Mutating a minibinder against YgfZ

The target was the tRNA-modifying protein YgfZ from Idiomarinaceae.

Target sequence: MSGLLANKLTNANPALLIELPGMAVVKASGPDTDTFLQGQLTCDLTHLEQHNWLLGGHCDAKGKLWSIFRAVRSEDSILLLQNRSTAEHSLAQLQKFSVFSKIEITDSTEHFSCFLVAGEQAVAKVSELVGGTPTELHSTFGDTHVLSLSPTLYLCVTPKTNKPNARMLPESYWHAIQIEQGWPNLAAVHQSTFIPQMVNLDSLNGVSFKKGCYIGQETIARTHYKGQNKRRLAHLIGTAESTPAPASELEIKLGENWRRAGAVISAVRYDNDVIAIQAVLPSDLDAQAELRIKGQNDSKFTPCPKSDETESINE

Starting binder sequence: MEFYYRTPKALYRVVIKLARLPGEPAFYIYVYNLDSDDPDTPEHFAPGRGSLEALLAKLREVLDFLER

A model of the two together, with the target as the first chain:
């Protein structure tokens, strides 16, 4: 049940388009761009090349995430592709700390249209749209950026003047894909709440443990080397009258009582009224655990059975 | 390396961290305002690359800024 949308998209023929109005594009330019961002971000920008992308996080000084992004090179600039709801604060913090750097950091979101192409023939559909075959993790065609998120899923960032004239599925399909793939979909309400490990950013290769200093690093490195992370991103399936909002509290049944278990990151309702939830929960959560949404006592959720298809997005 | 720097506005803690990046050595200067509501969060960040001379030049720029 929980894999029905994702399996449908990976098996789609013809390929499907999914609009991403909630994707922001932050652009960093100038001679100090790499040196500055290297001290601010969890990923190692010395590994960012013209033909790849990096997953990363932007954290406060205590190692708590403000945003999660995918970074690509655009000529002499770096683009940070991230959730629009978290991009405003992240951008403000980067600009605040850039006073002593020869760098310009701007919100370029309104210059682009972002969308996904999904399905077994996704590469052929992308090729039709951009006039060339994307063969790398990051390919460029004119001013259009194409990121391979998987063999059947591509993120396209194109100038608004080049937006495809085609019907697109709503962005909730992207949210569903992220829940199914275990990709954290952080929102503004979650800012300064979670260290990267609590949302699996470390296991997704979005944190470099071998790079030099960056803001918040001490907490993040300590958790990694001491093995002290007790919470992880979890995927739940179930039913509820109302789809929970980000930061909604979840409870776990212990005997005949209910205890606080964690917080919702993202949730979607499928066409069959099943709800999928992405949440931060105890890492030792029993596969048979019974959970509910606080304030919806009739809601019922359980961990989604594990899939063998868990994929890393930084390869 | 760290030291304290007093101005009429505040007492600052200035921390210099050295890092290795491909190419020239890198350094990061962090400035904490000890009279602020959150003295453990950096108020300023000044990265740079190069020799001790480059570090001292960047540090001079930072300290002059704090005195304004």
């Amino acid at each position: 049940m929980s894999g029905l949308l994702a399996n449908k998209l990976t098996n789609a023929n013809p390929a499907l388009l999914i609009e991403l109005p909630g994707m922001a594009v932050v652009k960093a330019s100038g001679p100090d761009t790499d040196t500055f961002l290297q001290g601010q971000l969890t990923c190692d920008l010395t590994h960012l090349e013209q033909h790849n992308w990096l997953l990363g996080g932007h954290c406060d000084a205590k190692g708590k995430l403000w945003s999660i992004f995918r970074a690509v090179r655009s000529e002499d600039s770096i683009l940070l592709l991230q959730n629009r709801s978290t991009a405003e604060h992240s951008l403000a913090q980067l600009q605040k700390f850039s006073v002593f750097s020869k760098i310009e950091i701007t919100d370029s979101t309104e210059h682009f249209s972002c969308f996904l192409v999904a399905g077994e023939q996704a590469v052929a559909k992308v090729s039709e749209l951009v006039g060339g075959t994307p063969t790398e993790l990051h390919s460029t065609f004119g001013d259009t950026h194409v990121l391979s998120l998987s063999p059947t899923l591509y993120l396209c960032v194109t100038p608004k003047t080049n937006k495809p004239n085609a019907r697109m599925l709503p962005e909730s399909y992207w949210h569903a894909i992220q829940i199914e793939q275990g990709w954290p979909n952080l929102a503004a309400v979650h800012q300064s709440t979670f260290i990267p490990q609590m949302v699996n950013l470390d296991s997704l290769n979005g944190v470099s443990f071998k790079k030099g200093c960056y803001i918040g690093q001490e907490t993040i490195a300590r958790t990694h080397y001491k093995g002290q992370n007790k919470r992880r991103l979890a995927h739940l399936i179930g039913t509820a009258e109302s789809t929970p909002a980000p930061a909604s509290e979840l409870e776990i049944k212990l005997g005949e009582n209910w205890r606080r278990a964690g917080a919702v990151i993202s949730a979607v309702r499928y066409d069959n009224d099943v709800i999928a939830i992405q949440a931060v929960l105890p890492s030792d959560l029993d596969a048979q655990a019974e959970l509910r949404i606080k304030g919806q006592n009739d809601s019922k959720f359980t961990p989604c059975p594990k899939s063998d298809e868990t994929e890393s997005i930084n390869e | 390396m760290e030291f304290y720097y007093r101005t009429p506005k505040a007492l600052y803690r200035v921390v210099i961290k050295l890092a290795r990046l491909p190419g020239e050595p890198a350094f990061y200067i962090y400035v904490y305002n000890l009279d602020s509501d959150d003295p453990d969060t950096p108020e300023h960040f000044a990265p740079g690359r190069g020799s001790l001379e480059a570090l001292l030049a960047k540090l001079r720029e930072v300290l002059d800024f704090l005195e304004r």

All structures and binding changes here were predicted by computation, and none was checked by experiment.

1. The first variant changed alanine 46 to glutamate in strand 4 of the binder, where the alanine rested against the target's Phe100. This binder was predicted to bind far more weakly than its parent, the starting design. It could not be placed reliably on the target, but a long, charged side chain probably fitted badly where a methyl group had met an aromatic ring. Ala46 stayed.

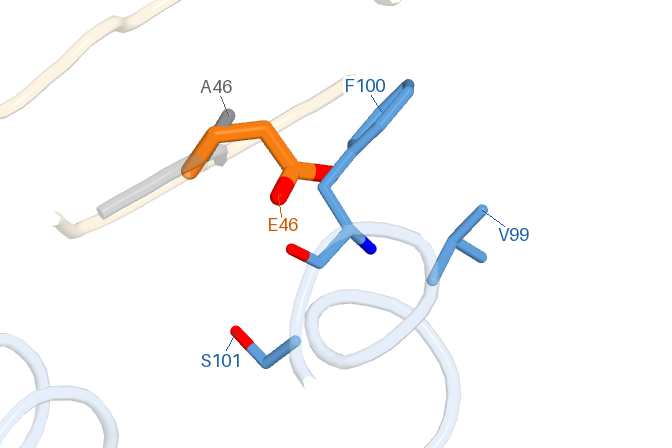
Alanine 46 to glutamate, overlaid on the parent's pose, with the old side chain gray, the new one orange and target Val99, Phe100 and Ser101 blue. Dashes in these pictures mark polar contacts in a single prediction; some don't hold up in repeat predictions, and the text doesn't count them.

2. Glycine 48, a strand 4 residue that only grazed target Thr35, was changed to lysine. Essentially no effect on affinity was expected. The lysine found no lasting partner, although the binder's Arg20 picked up target Gly212. There seemed to be room for a side chain here with little for it to grip, and the parent was kept.

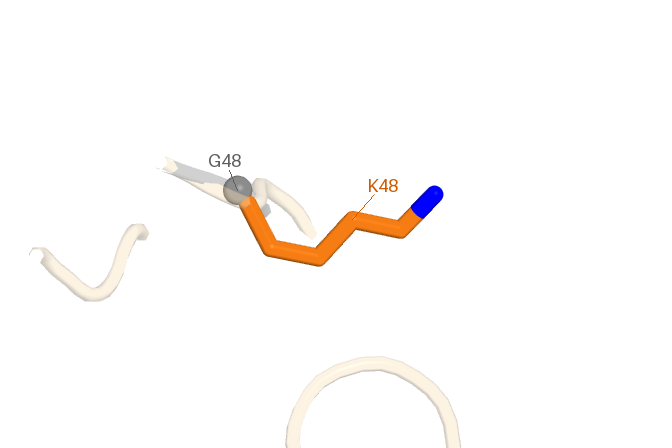
Glycine 48 to lysine, with no target residue near enough to draw.

3. Next came phenylalanine 45 to alanine, removing a strand 4 ring that nestled among target Phe36, Gly39, Gln40 and Phe97. Next to the parent, this variant was predicted to bind far worse. No trustworthy bound arrangement emerged. The ring likely served as an anchor, filling a partly aromatic site that a methyl group could not, and Phe45 was retained.

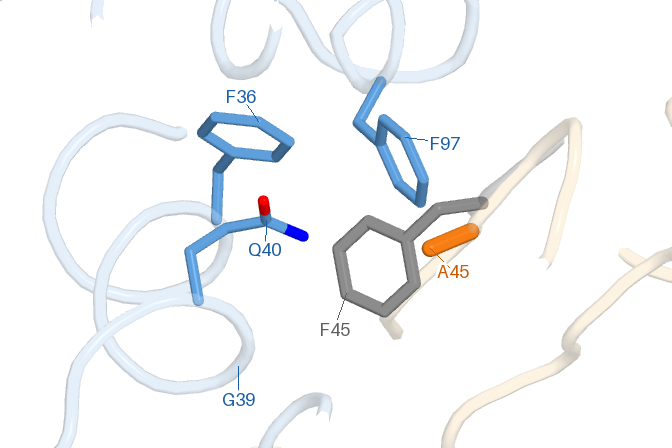
Phenylalanine 45 to alanine, with target Phe36, Gly39, Gln40 and Phe97.

4. Also in strand 4, glutamate 43 to leucine replaced a residue that just brushed target Lys96 and Phe97. The computed binding was much weaker than the parent's, and the mutation was dropped. The complex was too uncertain to interpret, and such light original contacts did not explain the loss. An acidic group may have helped through longer-range attraction to Lys96, or by keeping this surface polar.

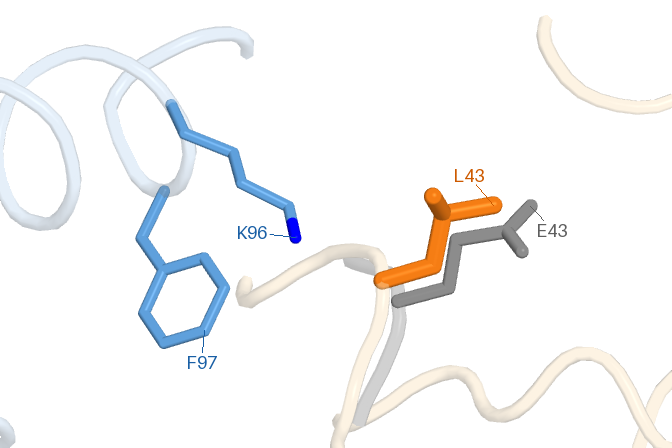
Glutamate 43 to leucine, beside target Lys96 and Phe97.

5. In the binder's helix, lysine 58, which hydrogen-bonded to the backbone of target Phe100, was changed to arginine. The predicted effect on affinity was detrimental. Arginine kept that bond, while elsewhere binder Tyr28 gained one to the backbone of target Cys213, binder Pro42 replaced Thr41 against target Ala61, and binder Pro22 lost its packing with target Thr46. These exchanges gave no clear cause, though the bulkier guanidinium group may have nudged the binder's seating. Lys58 stayed.

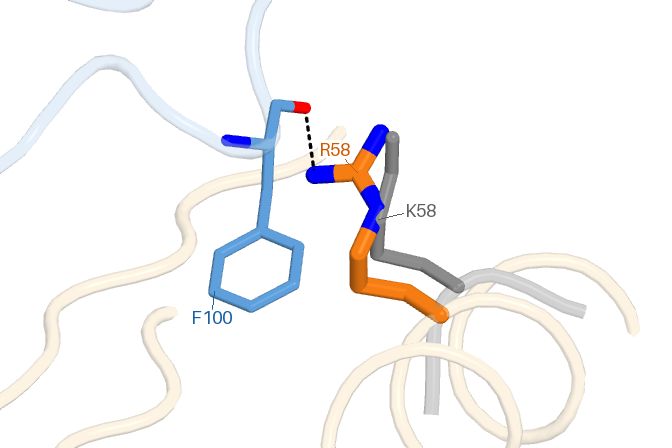
Lysine 58 to arginine, with target Phe100.

6. Leucine 21 to alanine shortened a strand 2 side chain that lay against target Gln38. Compared with the parent, the variant was expected to bind about equally well. Ala21 made no consistent contact, and binder Pro22, Tyr28 and Pro42 lost packing with target Thr46, Gly39 and Ile215, respectively. Binder Glu24, however, now touched and hydrogen-bonded to Gln38, albeit near the like charge of target Asp44. Either the leucine had contributed little or Glu24 compensated. The mutation was not adopted.

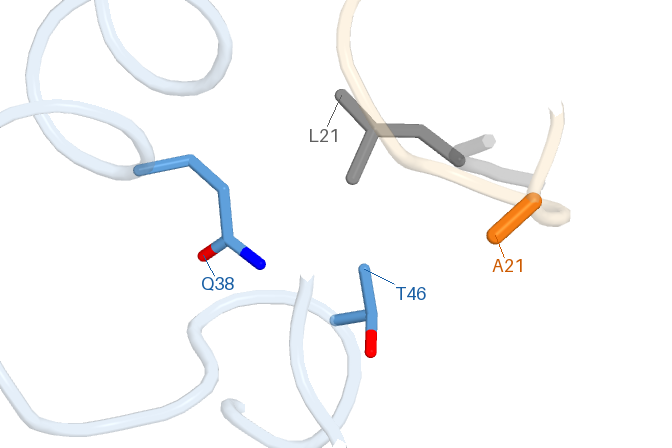
Leucine 21 to alanine, with target Gln38 and Thr46.

7. Leucine 21 to phenylalanine put an aromatic ring at the same position beside target Gln38. This binder was predicted to bind more strongly than the parent. The ring lay against target Lys210, Lys211 and Gly212, and binder Glu24 hydrogen-bonded to Gln38 and the Gly212 backbone while sitting near target Asp44. Binder Pro22, Pro42 and Pro47 gave up packing with target Thr46, Ile215 and Phe36, respectively. The broader side chain and new hydrogen bonds plausibly outweighed those losses. This variant became the parent.

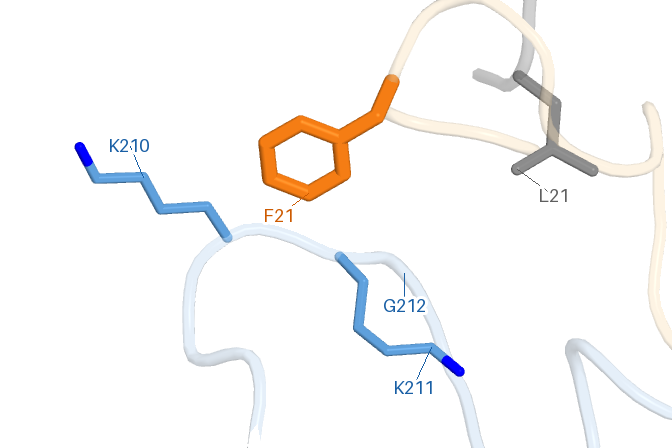
Leucine 21 to phenylalanine, with the earlier binder overlaid on the new pose beside target Lys210, Lys211 and Gly212.

8. Phenylalanine 21 to threonine then swapped the ring on target Lys210, Lys211 and Gly212 for a small polar group. The modelled effect on affinity was unfavorable. Threonine scarcely reached Gly212, and binder Thr41 came off target Ala61. Together with the alanine and leucine results, this suggested that the advantage at position 21 required a large, flat side chain. Phe21 was kept.

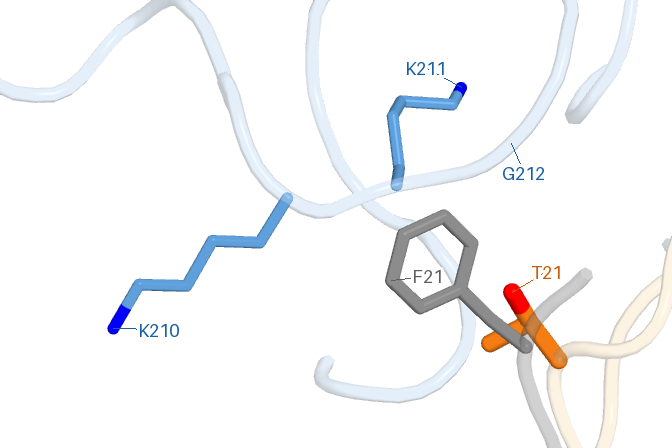
Phenylalanine 21 to threonine, with target Lys210, Lys211 and Gly212.

9. Glutamate 43 to aspartate shortened the strand 4 acid at the fringe of target Lys96 and Phe97. Set beside the parent, this variant was predicted to bind about as well, and it was not carried forward. Aspartate skimmed the same residues. Given how leucine had fared, charge or polarity probably mattered more here than length.

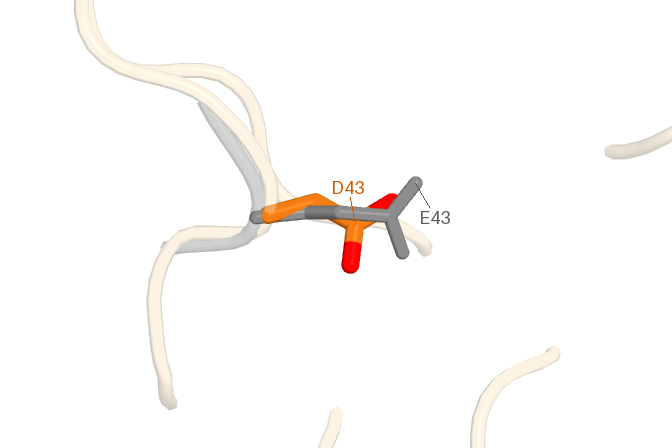
Glutamate 43 to aspartate, with no target residue within drawing distance.

10. Proline 47, in strand 4 and in contact with target Thr35, was changed to asparagine. The resulting binder was computed to bind more weakly than the parent. Yet asparagine touched target Thr35 and Phe36 and hydrogen-bonded to Ser101, while binder Phe21 moved over to target Asp34, Thr35 and Gln38. The new bond may not have repaid the cost of stripping water from an amide and losing proline's rigidity. Pro47 stayed.

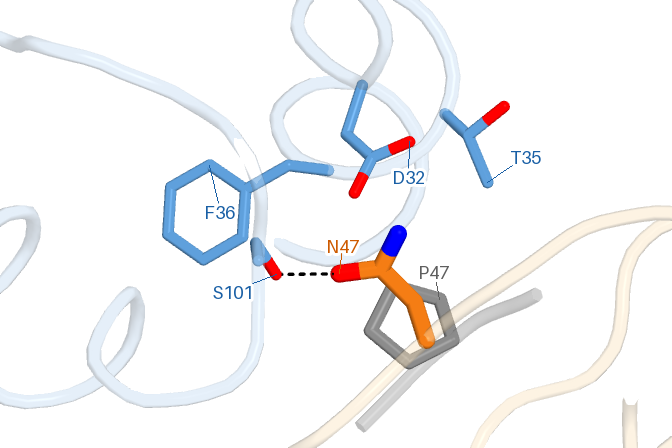
Proline 47 to asparagine, with target Asp32, Thr35, Phe36 and Ser101.

11. Proline 22 to glycine altered a binder loop residue that by now made only glancing contact with target Thr46. The expected effect on affinity was beneficial. Glycine's own contact was just as faint, but neighboring Phe21 left target Lys210, Lys211 and Gly212 for Asp34, Gln38 and Thr46. A more flexible backbone may have let the ring settle better, although a similar move had accompanied the loss in variant 10, so relocation alone was an incomplete explanation. Gly22 joined Phe21 in the parent.

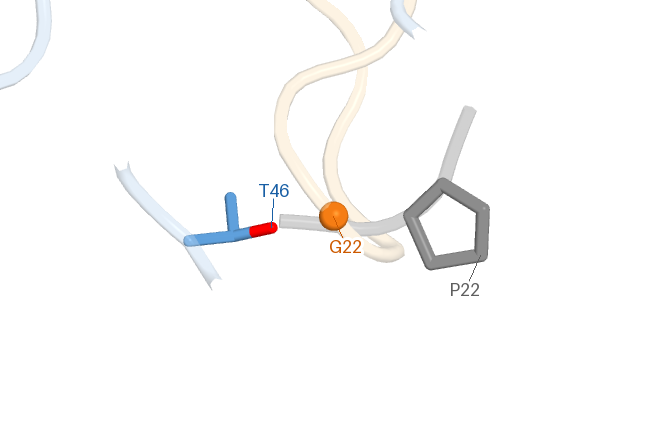
Proline 22 to glycine, with target Thr46.

12. Histidine 44, which leaned on target Phe100 from strand 4, was changed to leucine. Relative to the parent, the variant was modelled as binding about equally well. Leucine also met Phe100, and binder Arg49 gained contact with target Thr35. Covering the ring apparently did not require histidine's polar atoms. The parent was unchanged.

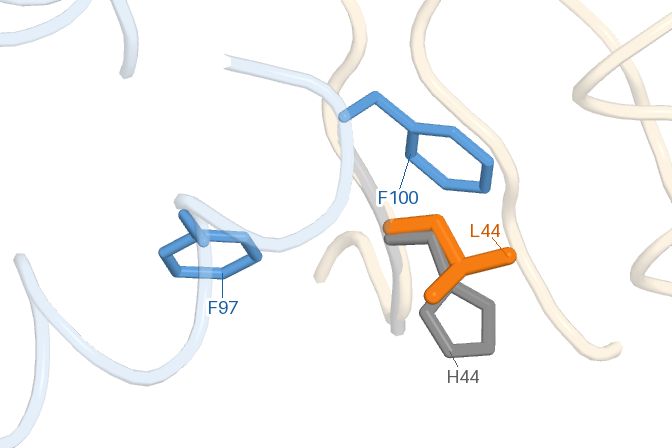
Histidine 44 to leucine, with target Phe97 and Phe100.

13. Phenylalanine 65 to tyrosine added a hydroxyl to a ring in the binder's helix that sat against target Val99 and Phe100. This binder was predicted to bind about as strongly as the parent. Tyrosine kept the same partners, suggesting that the ring did the work and the hydroxyl was merely tolerated. Phe65 stayed.

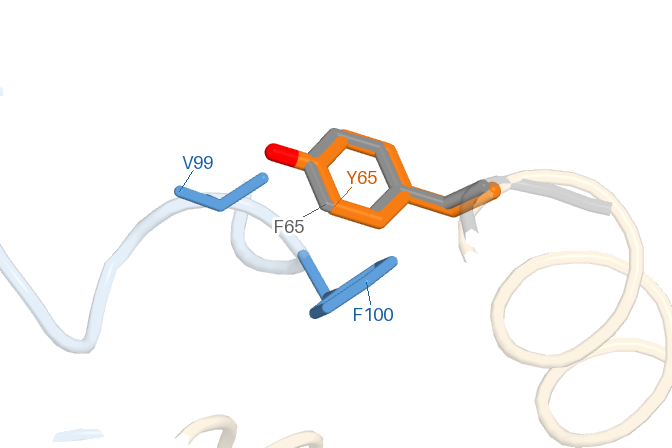
Phenylalanine 65 to tyrosine, with target Val99 and Phe100.

14. Tyrosine 30 to phenylalanine removed a hydroxyl from a strand 3 residue in marginal contact with target Gly39, Cys213, Tyr214 and Ile215. The computed effect on affinity was favorable. Phe30 fitted against Cys213 and Ile215, and binder Arg49 gained contact with target Thr35. The Arg49 contact had brought no evident benefit in variant 12, so the likelier cause was that the ring sat better on nonpolar side chains without its hydroxyl. The mutation was kept.

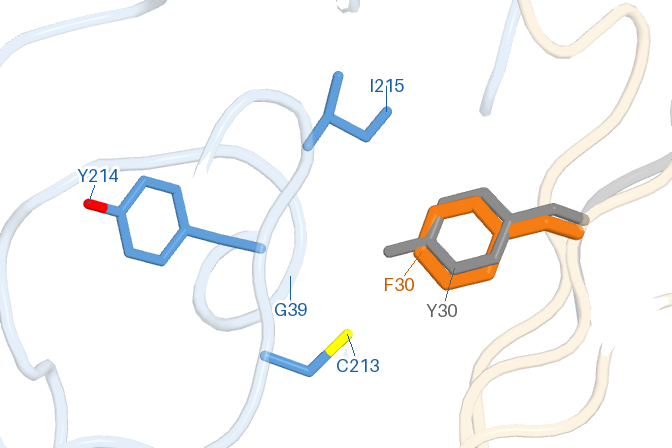
Tyrosine 30 to phenylalanine, with target Gly39, Cys213, Tyr214 and Ile215.

The best design combined leucine 21 to phenylalanine, proline 22 to glycine and tyrosine 30 to phenylalanine. It was predicted to bind far better than the starting binder, with a confidently modelled interface.

Final binder sequence: MEFYYRTPKALYRVVIKLARFGGEPAFYIFVYNLDSDDPDTPEHFAPGRGSLEALLAKLREVLDFLER

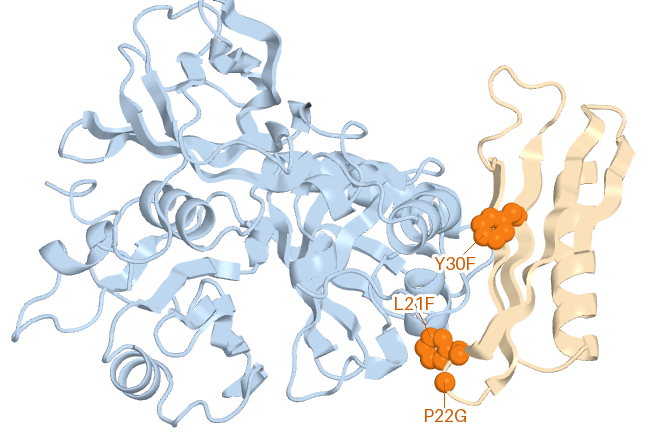
The final complex, with the target pale blue, the binder pale orange and the side chains that differ from the start as orange spheres.

Overall, the predictions favored a largely nonpolar interface centered on the binder's strand 4. They called for a large ring at position 45 against target Phe36, Gly39, Gln40, Phe97 and Ile215, a small residue at 46 against target Phe100, and proline at 47 by target Thr35 and Phe36. Binder His44, Glu61, Val62 and Phe65 also surrounded Phe100, with leucine tolerated at 44 and tyrosine at 65, while Lys58 hydrogen-bonded to its backbone. The predicted gains came from phenylalanine at 21 with a flexible glycine beside it, and from a hydroxyl-free ring at 30, which joined binder Lys17 and Tyr28 around target Cys213.

The predictions argued against trimming Phe45, putting a long acidic residue at 46, replacing the acid at 43 with a hydrophobic residue, or giving up the ring at 21. They also disfavored arginine at 58 and asparagine at 47, even though each made a hydrogen bond to the target.